# Editing a minibinder against a bacterial PaaI family thioesterase

The target is a bacterial PaaI family thioesterase, possibly one domain of the full protein. Its binding site pairs an exposed β-strand edge with a largely hydrophobic helix face.

Target sequence: MNWREEAGQYAGFLHAGLVGALIDTACGFAAFTQAGQVLASHYSVNCLAPAVGRAFIATGEVVRAGKRQIFTRAELFAEKERGARKLVATGETILMTA

Starting binder, 85 residues: SINEKAILAWFEKNGTERERKFIKAFLKFIREQGFKIIAERISKKDGITSIVLPLVDAEEPEKGILVAKIKDKPGVFELTLIPQN

Backbone model:
Amino acid sequence: MNWREEAGQYAGFLHAGLVGALIDTACGFAAFTQAGQVLASHYSVNCLAPAVGRAFIATGEVVRAGKRQIFTRAELFAEKERGARKLVATGETILMTA
Amino acid sequence: SINEKAILAWFEKNGTERERKFIKAFLKFIREQGFKIIAERISKKDGITSIVLPLVDAEEPEKGILVAKIKDKPGVFELTLIPQN
């Protein structure tokens, strides 16, 4: 996925493509930190709300690491001006071990 | 770039083998997304490596600064993006 092309597609609006890319990236790097190089095979993204805020926090974690597959999940929050965080997207991916 | 070289040098001196592999992959990802790194701050405390990278769009740097903050430990990854506009 190319974040720059998707960003340029929507009149300065980065949300749709960036949301998916952040979820995918958070899952991939969580798996990478545990297992090293991995290849994505599946991912799903649930967009729950518009990503509007002063900061965006993507977290990824390994749910289960198997012999050939690593199951991960990720969450994306938008932080409001007063520090409150709203869940705006979730995702899951299955990564193949290299 | 000078900022990427400084980041790589820090991890050569202070990082584990896993962390060195991670940072190389992450810097490649940042470049592929069209960002240029304009500063770096890296620290490690209680087994958690924290990286703060101010980024600009490589082709349109006047769009503003996007700060990426990364917290990394095995099996868990956190990325915070903060537009500075």

Initially, the binder's fourth strand pairs with target F56, A58 and G60, while its second helix covers target F29, F32 and T33. However plausible, all structures and binding effects here are computed, not measured. Each mutant is compared with the template, meaning the best design so far.

## K21→Q/F35→L

This pair leaves predicted binding about the same. On the second helix, Q21 rests against target F32 as lysine did, and loop residue L35 still meets target W3, although binder Q33 stops packing there. Neither the charge nor the ring appears essential.

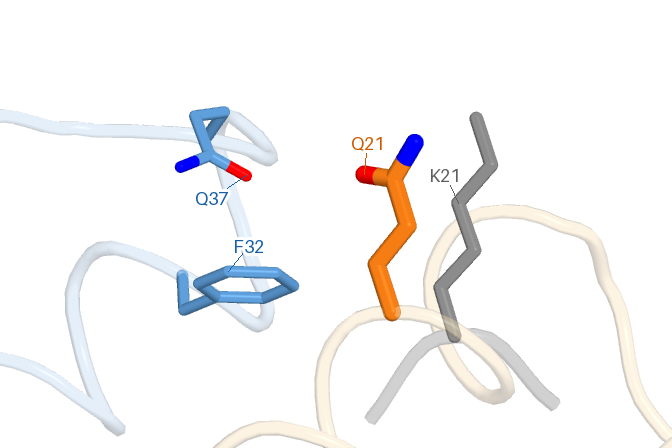
K21→Q beside target F32 and Q37, with the old side chain gray, the new one orange and target residues blue. Each close-up shows one of several predicted models, with close polar atoms joined by dashes; a bond that most other predictions lack is treated as absent in the text.

## E59→Q/G75→A

The mutant ranks far lower. Neutralizing loop residue E59 removes its salt bridge to target R4. G75, just before the fourth strand, makes backbone hydrogen bonds to target T33 and V62, and alanine loses both. Either edit could be responsible.

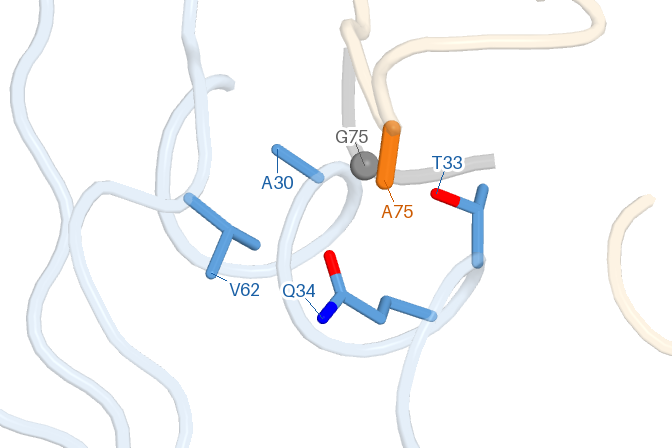
G75→A among target A30, T33, Q34 and V62.

## F29→H

This edit is predicted to improve binding and enters the template. On the binder's second helix, histidine keeps phenylalanine's contacts with target W3 and F29 but leaves target T25. Binder I30 and Q33 gain packing against target W3 and N2, respectively, so the smaller, more polar ring may let the helix settle differently.

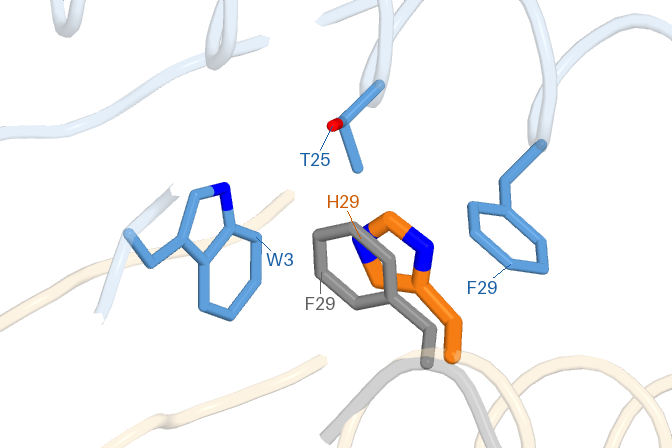
Binder F29→H with target W3, T25 and F29.

## L66→I/V76→K

The result is a predicted gain, and both edits are carried forward. Where V76 only grazed the target, K76 reaches from the fourth strand to form a salt bridge with target E61. Third-strand I66 gives up leucine's contact with target Y10, while binder P74, L79 and L81 gain packing. Neither edit can take sole credit.

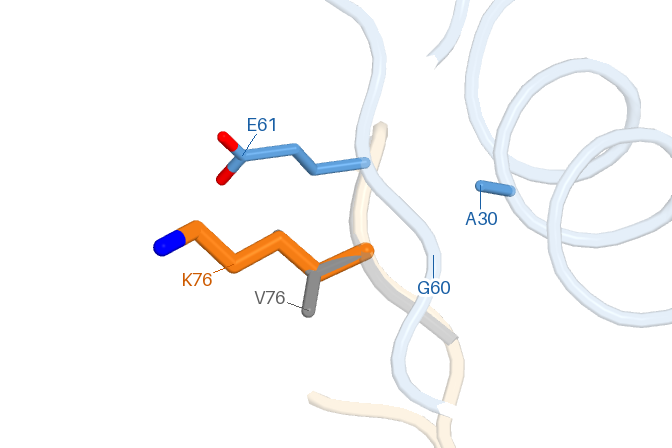
V76→K near target A30, G60 and E61.

## G75→E

Glutamate brings a large predicted loss. The binder can no longer be placed reliably, so its new contacts are unknown. Glycine's hydrogen bonds hold this loop close to target T33 and V62, probably leaving little room for a charged side chain.

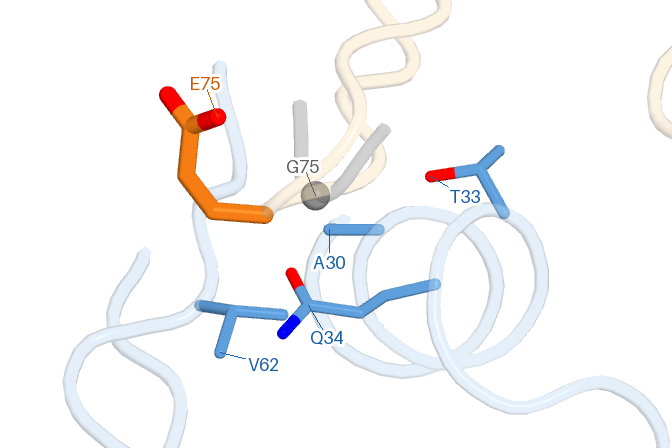
G75→E laid onto the template's pose, with target A30, T33, Q34 and V62.

## F22→L/G75→T

Together these are predicted to impair binding severely. Helix residue L22 keeps contact with target F29 and adds target F32 and T33. T75 retains the backbone bond to target V62 but loses the one to T33, suggesting that a branched side chain disturbs the loop.

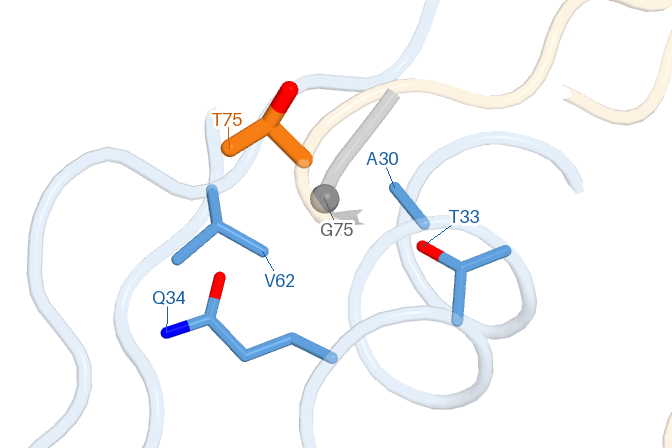
G75→T amid target A30, T33, Q34 and V62.

## F22→L/F26→N

This mutant ranks much lower. In the template, both rings sit against target F29; the mutant has no dependable pose. Shrinking one and making the other polar plausibly weakens that hydrophobic cluster.

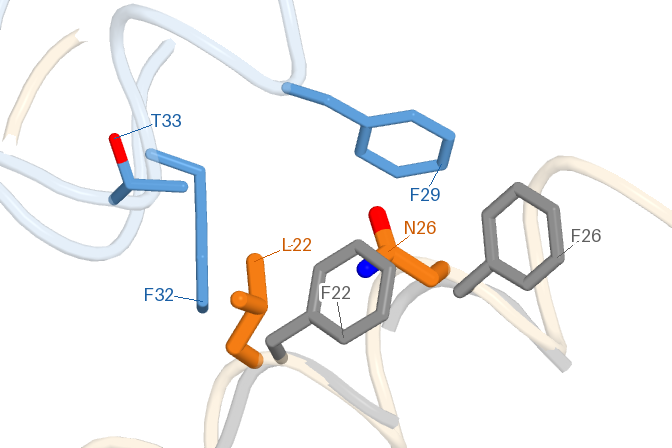
F22→L/F26→N with target F29, F32 and T33.

## K21→R/T80→V

The ranking hardly moves, and the template stays. R21 preserves the positive charge and the contact with target F32. On the fourth strand, valine matches threonine's branched shape against target I57, so the hydroxyl seems dispensable.

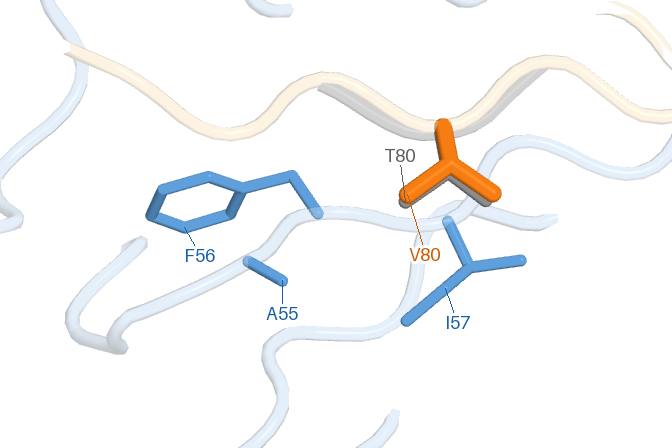
T80→V alongside target A55, F56 and I57.

## F22→R/K76→N

A large predicted loss follows. R22 touches target F32 and T33 as well as F29, but brings charge into a hydrophobic patch. N76 loses the salt bridge to target E61, and binder P74, F77 and L79 shed packing. The two edits' effects cannot be separated.

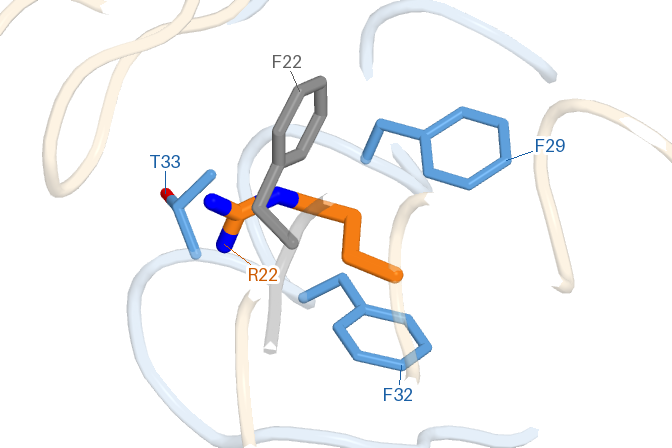
F22→R facing target F29, F32 and T33.

## F22→T/G75→M

These edits rank far below the template. No trustworthy pose emerges, so the explanation is tentative: threonine removes a ring from beside target F29, while methionine adds bulk where glycine approached the target closely.

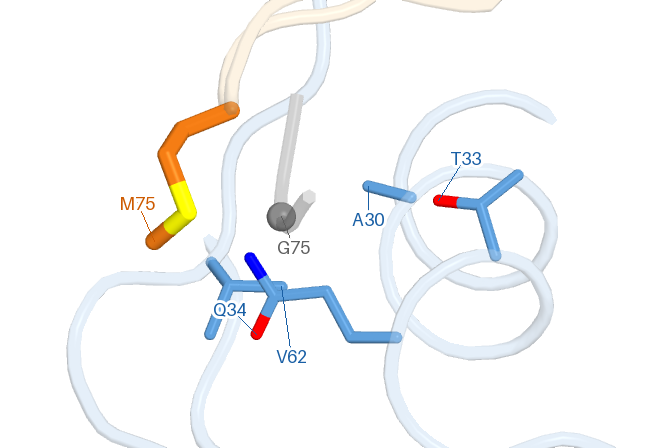
G75→M with target A30, T33, Q34 and V62.

## R18→Q/L81→M

Predicted binding is strongly impaired. On the second helix, Q18 keeps arginine's packing and hydrogen bond with target T33. Strand residue M81 still meets target L22 and F56 but loses target L18. Leucine's shape or arginine's charge may matter, though so modest a contact change hardly explains the drop.

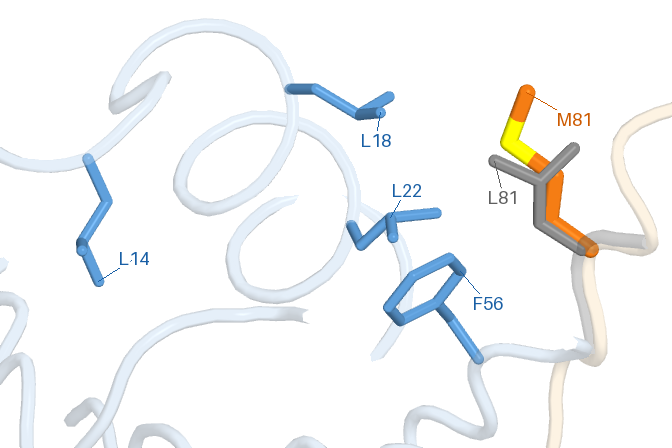
L81→M near target L14, L18, L22 and F56.

## F77→Y

Adding this hydroxyl causes a large predicted loss. The fourth-strand ring still lies against target A26, F29 and A30, and its backbone still bonds to target G60, though binder R18 loses packing on target T33. Burying a polar group on this nonpolar surface may be the cost.

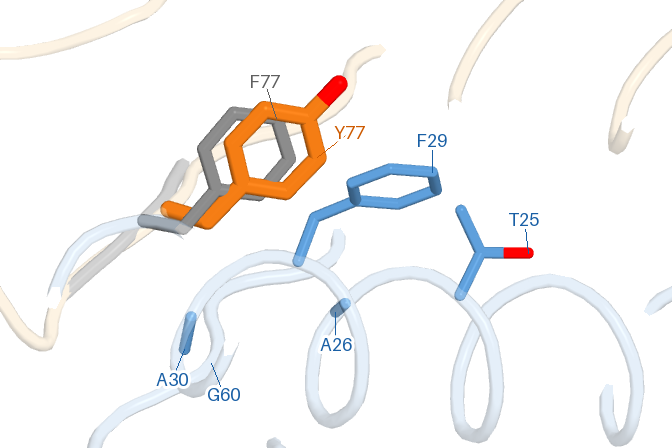
F77→Y with target T25, A26, F29, A30 and G60.

## K76→L

Leucine ranks lower. It only brushes the target, the salt bridge to target E61 disappears, and binder P74, L79 and L81 lose the packing they gained earlier. A hydrophobic side chain seems poorly suited beside this glutamate.

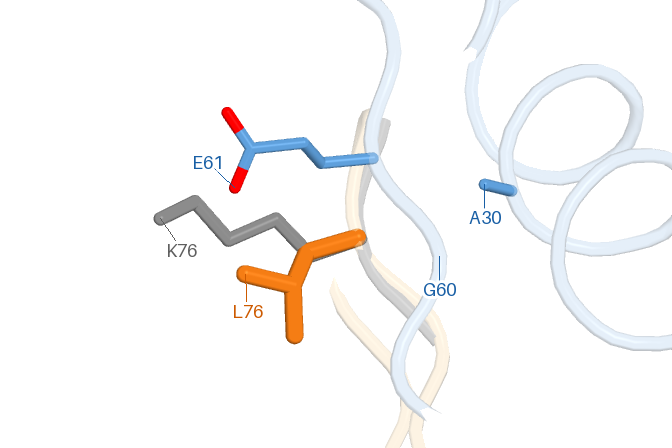
K76→L beside target A30, G60 and E61.

## L81→G

This edit is predicted to impair binding greatly. The backbone bond to target F56 survives, but position 81 no longer covers target L18 and L22. Binder L79 picks up the latter contact, apparently without compensating. Glycine's flexibility may also loosen the strand.

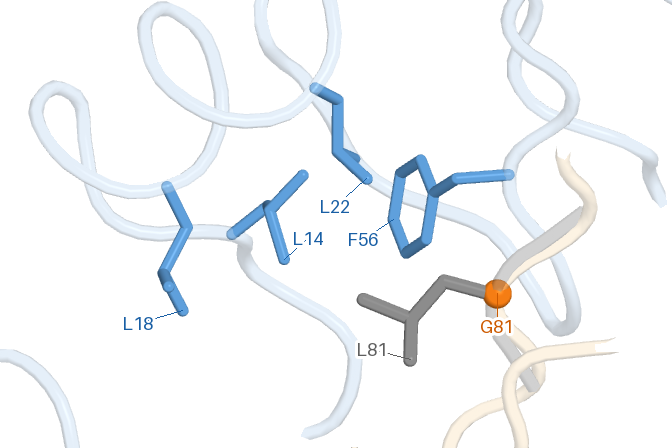
L81→G opposite target L14, L18, L22 and F56.

## F22→L

Alone, this edit is predicted to be roughly neutral and is not kept. Leucine trades target F29 for target F32 and T33, staying on the same helix face. That tolerance points to G75→T and F26→N as the likelier causes of the earlier paired losses.

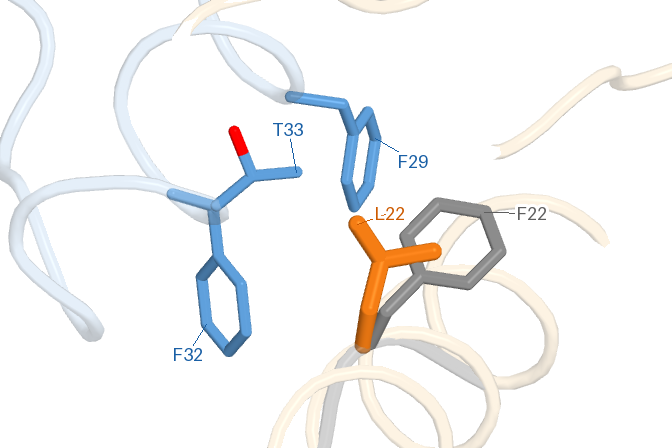
F22→L next to target F29, F32 and T33.

## A25→S

Serine ranks far lower. Alanine on the binder's second helix nestles against target F32, whereas serine loses that contact and only skims target T25. A hydroxyl probably suits this hydrophobic spot poorly, and serine also favors helices less.

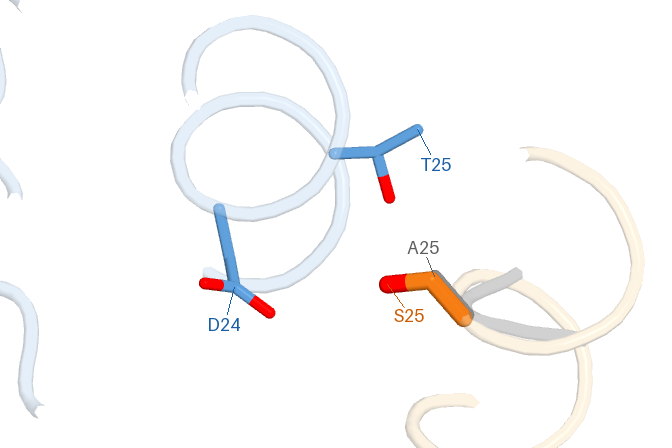
A25→S near target D24 and T25, with the old binder laid onto the new pose.

## K76→Q

Predicted binding is essentially unchanged, so lysine stays. Glutamine makes only glancing contact and forms no salt bridge with target E61, which suggests the bridge is optional. Given leucine's result, a long polar side chain may matter more than charge.

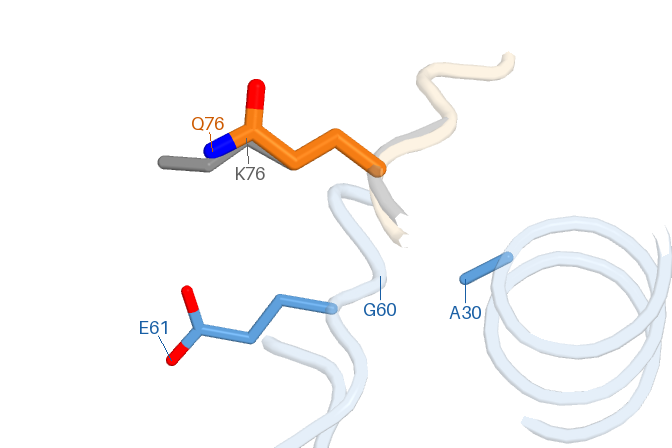
K76→Q by target A30, G60 and E61.

## F26→L

The predicted loss is large. Leucine still touches target F29 from the second helix, and binder F22 even gains packing, so the contacts offer no clear cause. The aromatic ring may fill space that leucine cannot.

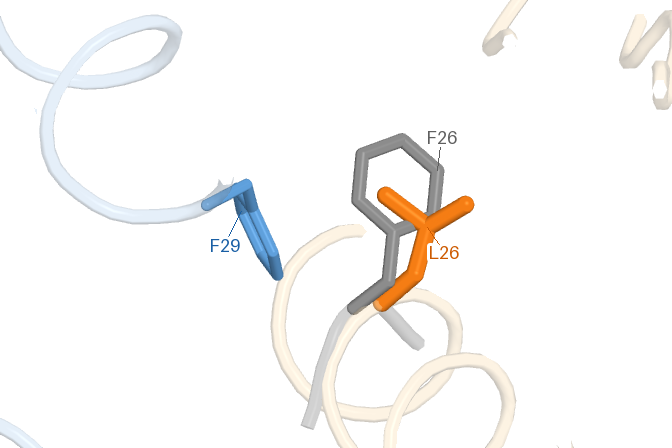
F26→L against target F29.

## The best design and what this target wants

The best design carries F29→H/L66→I/V76→K and ranks far higher than the start, with a confidently predicted interface.

Final sequence: SINEKAILAWFEKNGTERERKFIKAFLKHIREQGFKIIAERISKKDGITSIVLPLVDAEEPEKGIIVAKIKDKPGKFELTLIPQN

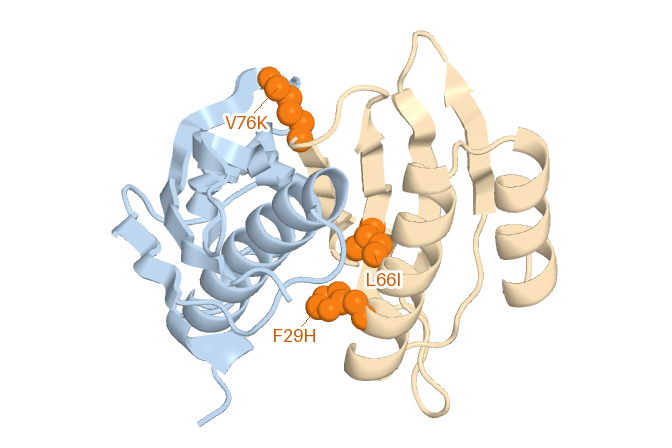
The final complex, with the target pale blue, the binder pale orange and side chains changed from the start as orange spheres.

The predictions favor a binder that extends the target's sheet through backbone bonds from positions 75, 77, 79 and 81. Along that stretch they favor glycine at 75, lysine or glutamine at 76, phenylalanine at 77 against the target helix, and leucine at 81 over target L18 and L22.

On the binder's second helix, they favor alanine at 25 against target F32, with phenylalanine at 26 and histidine at 29 around target F29. Binder position 22 accepts phenylalanine or leucine, and positions 21 and 80 tolerate the conservative edits tried. Binder R18 is safest retained, although its role is never isolated.

They argue against any side chain at binder position 75, added hydroxyls at 25 or 77, leucine at 76, and smaller residues at 26 or 81.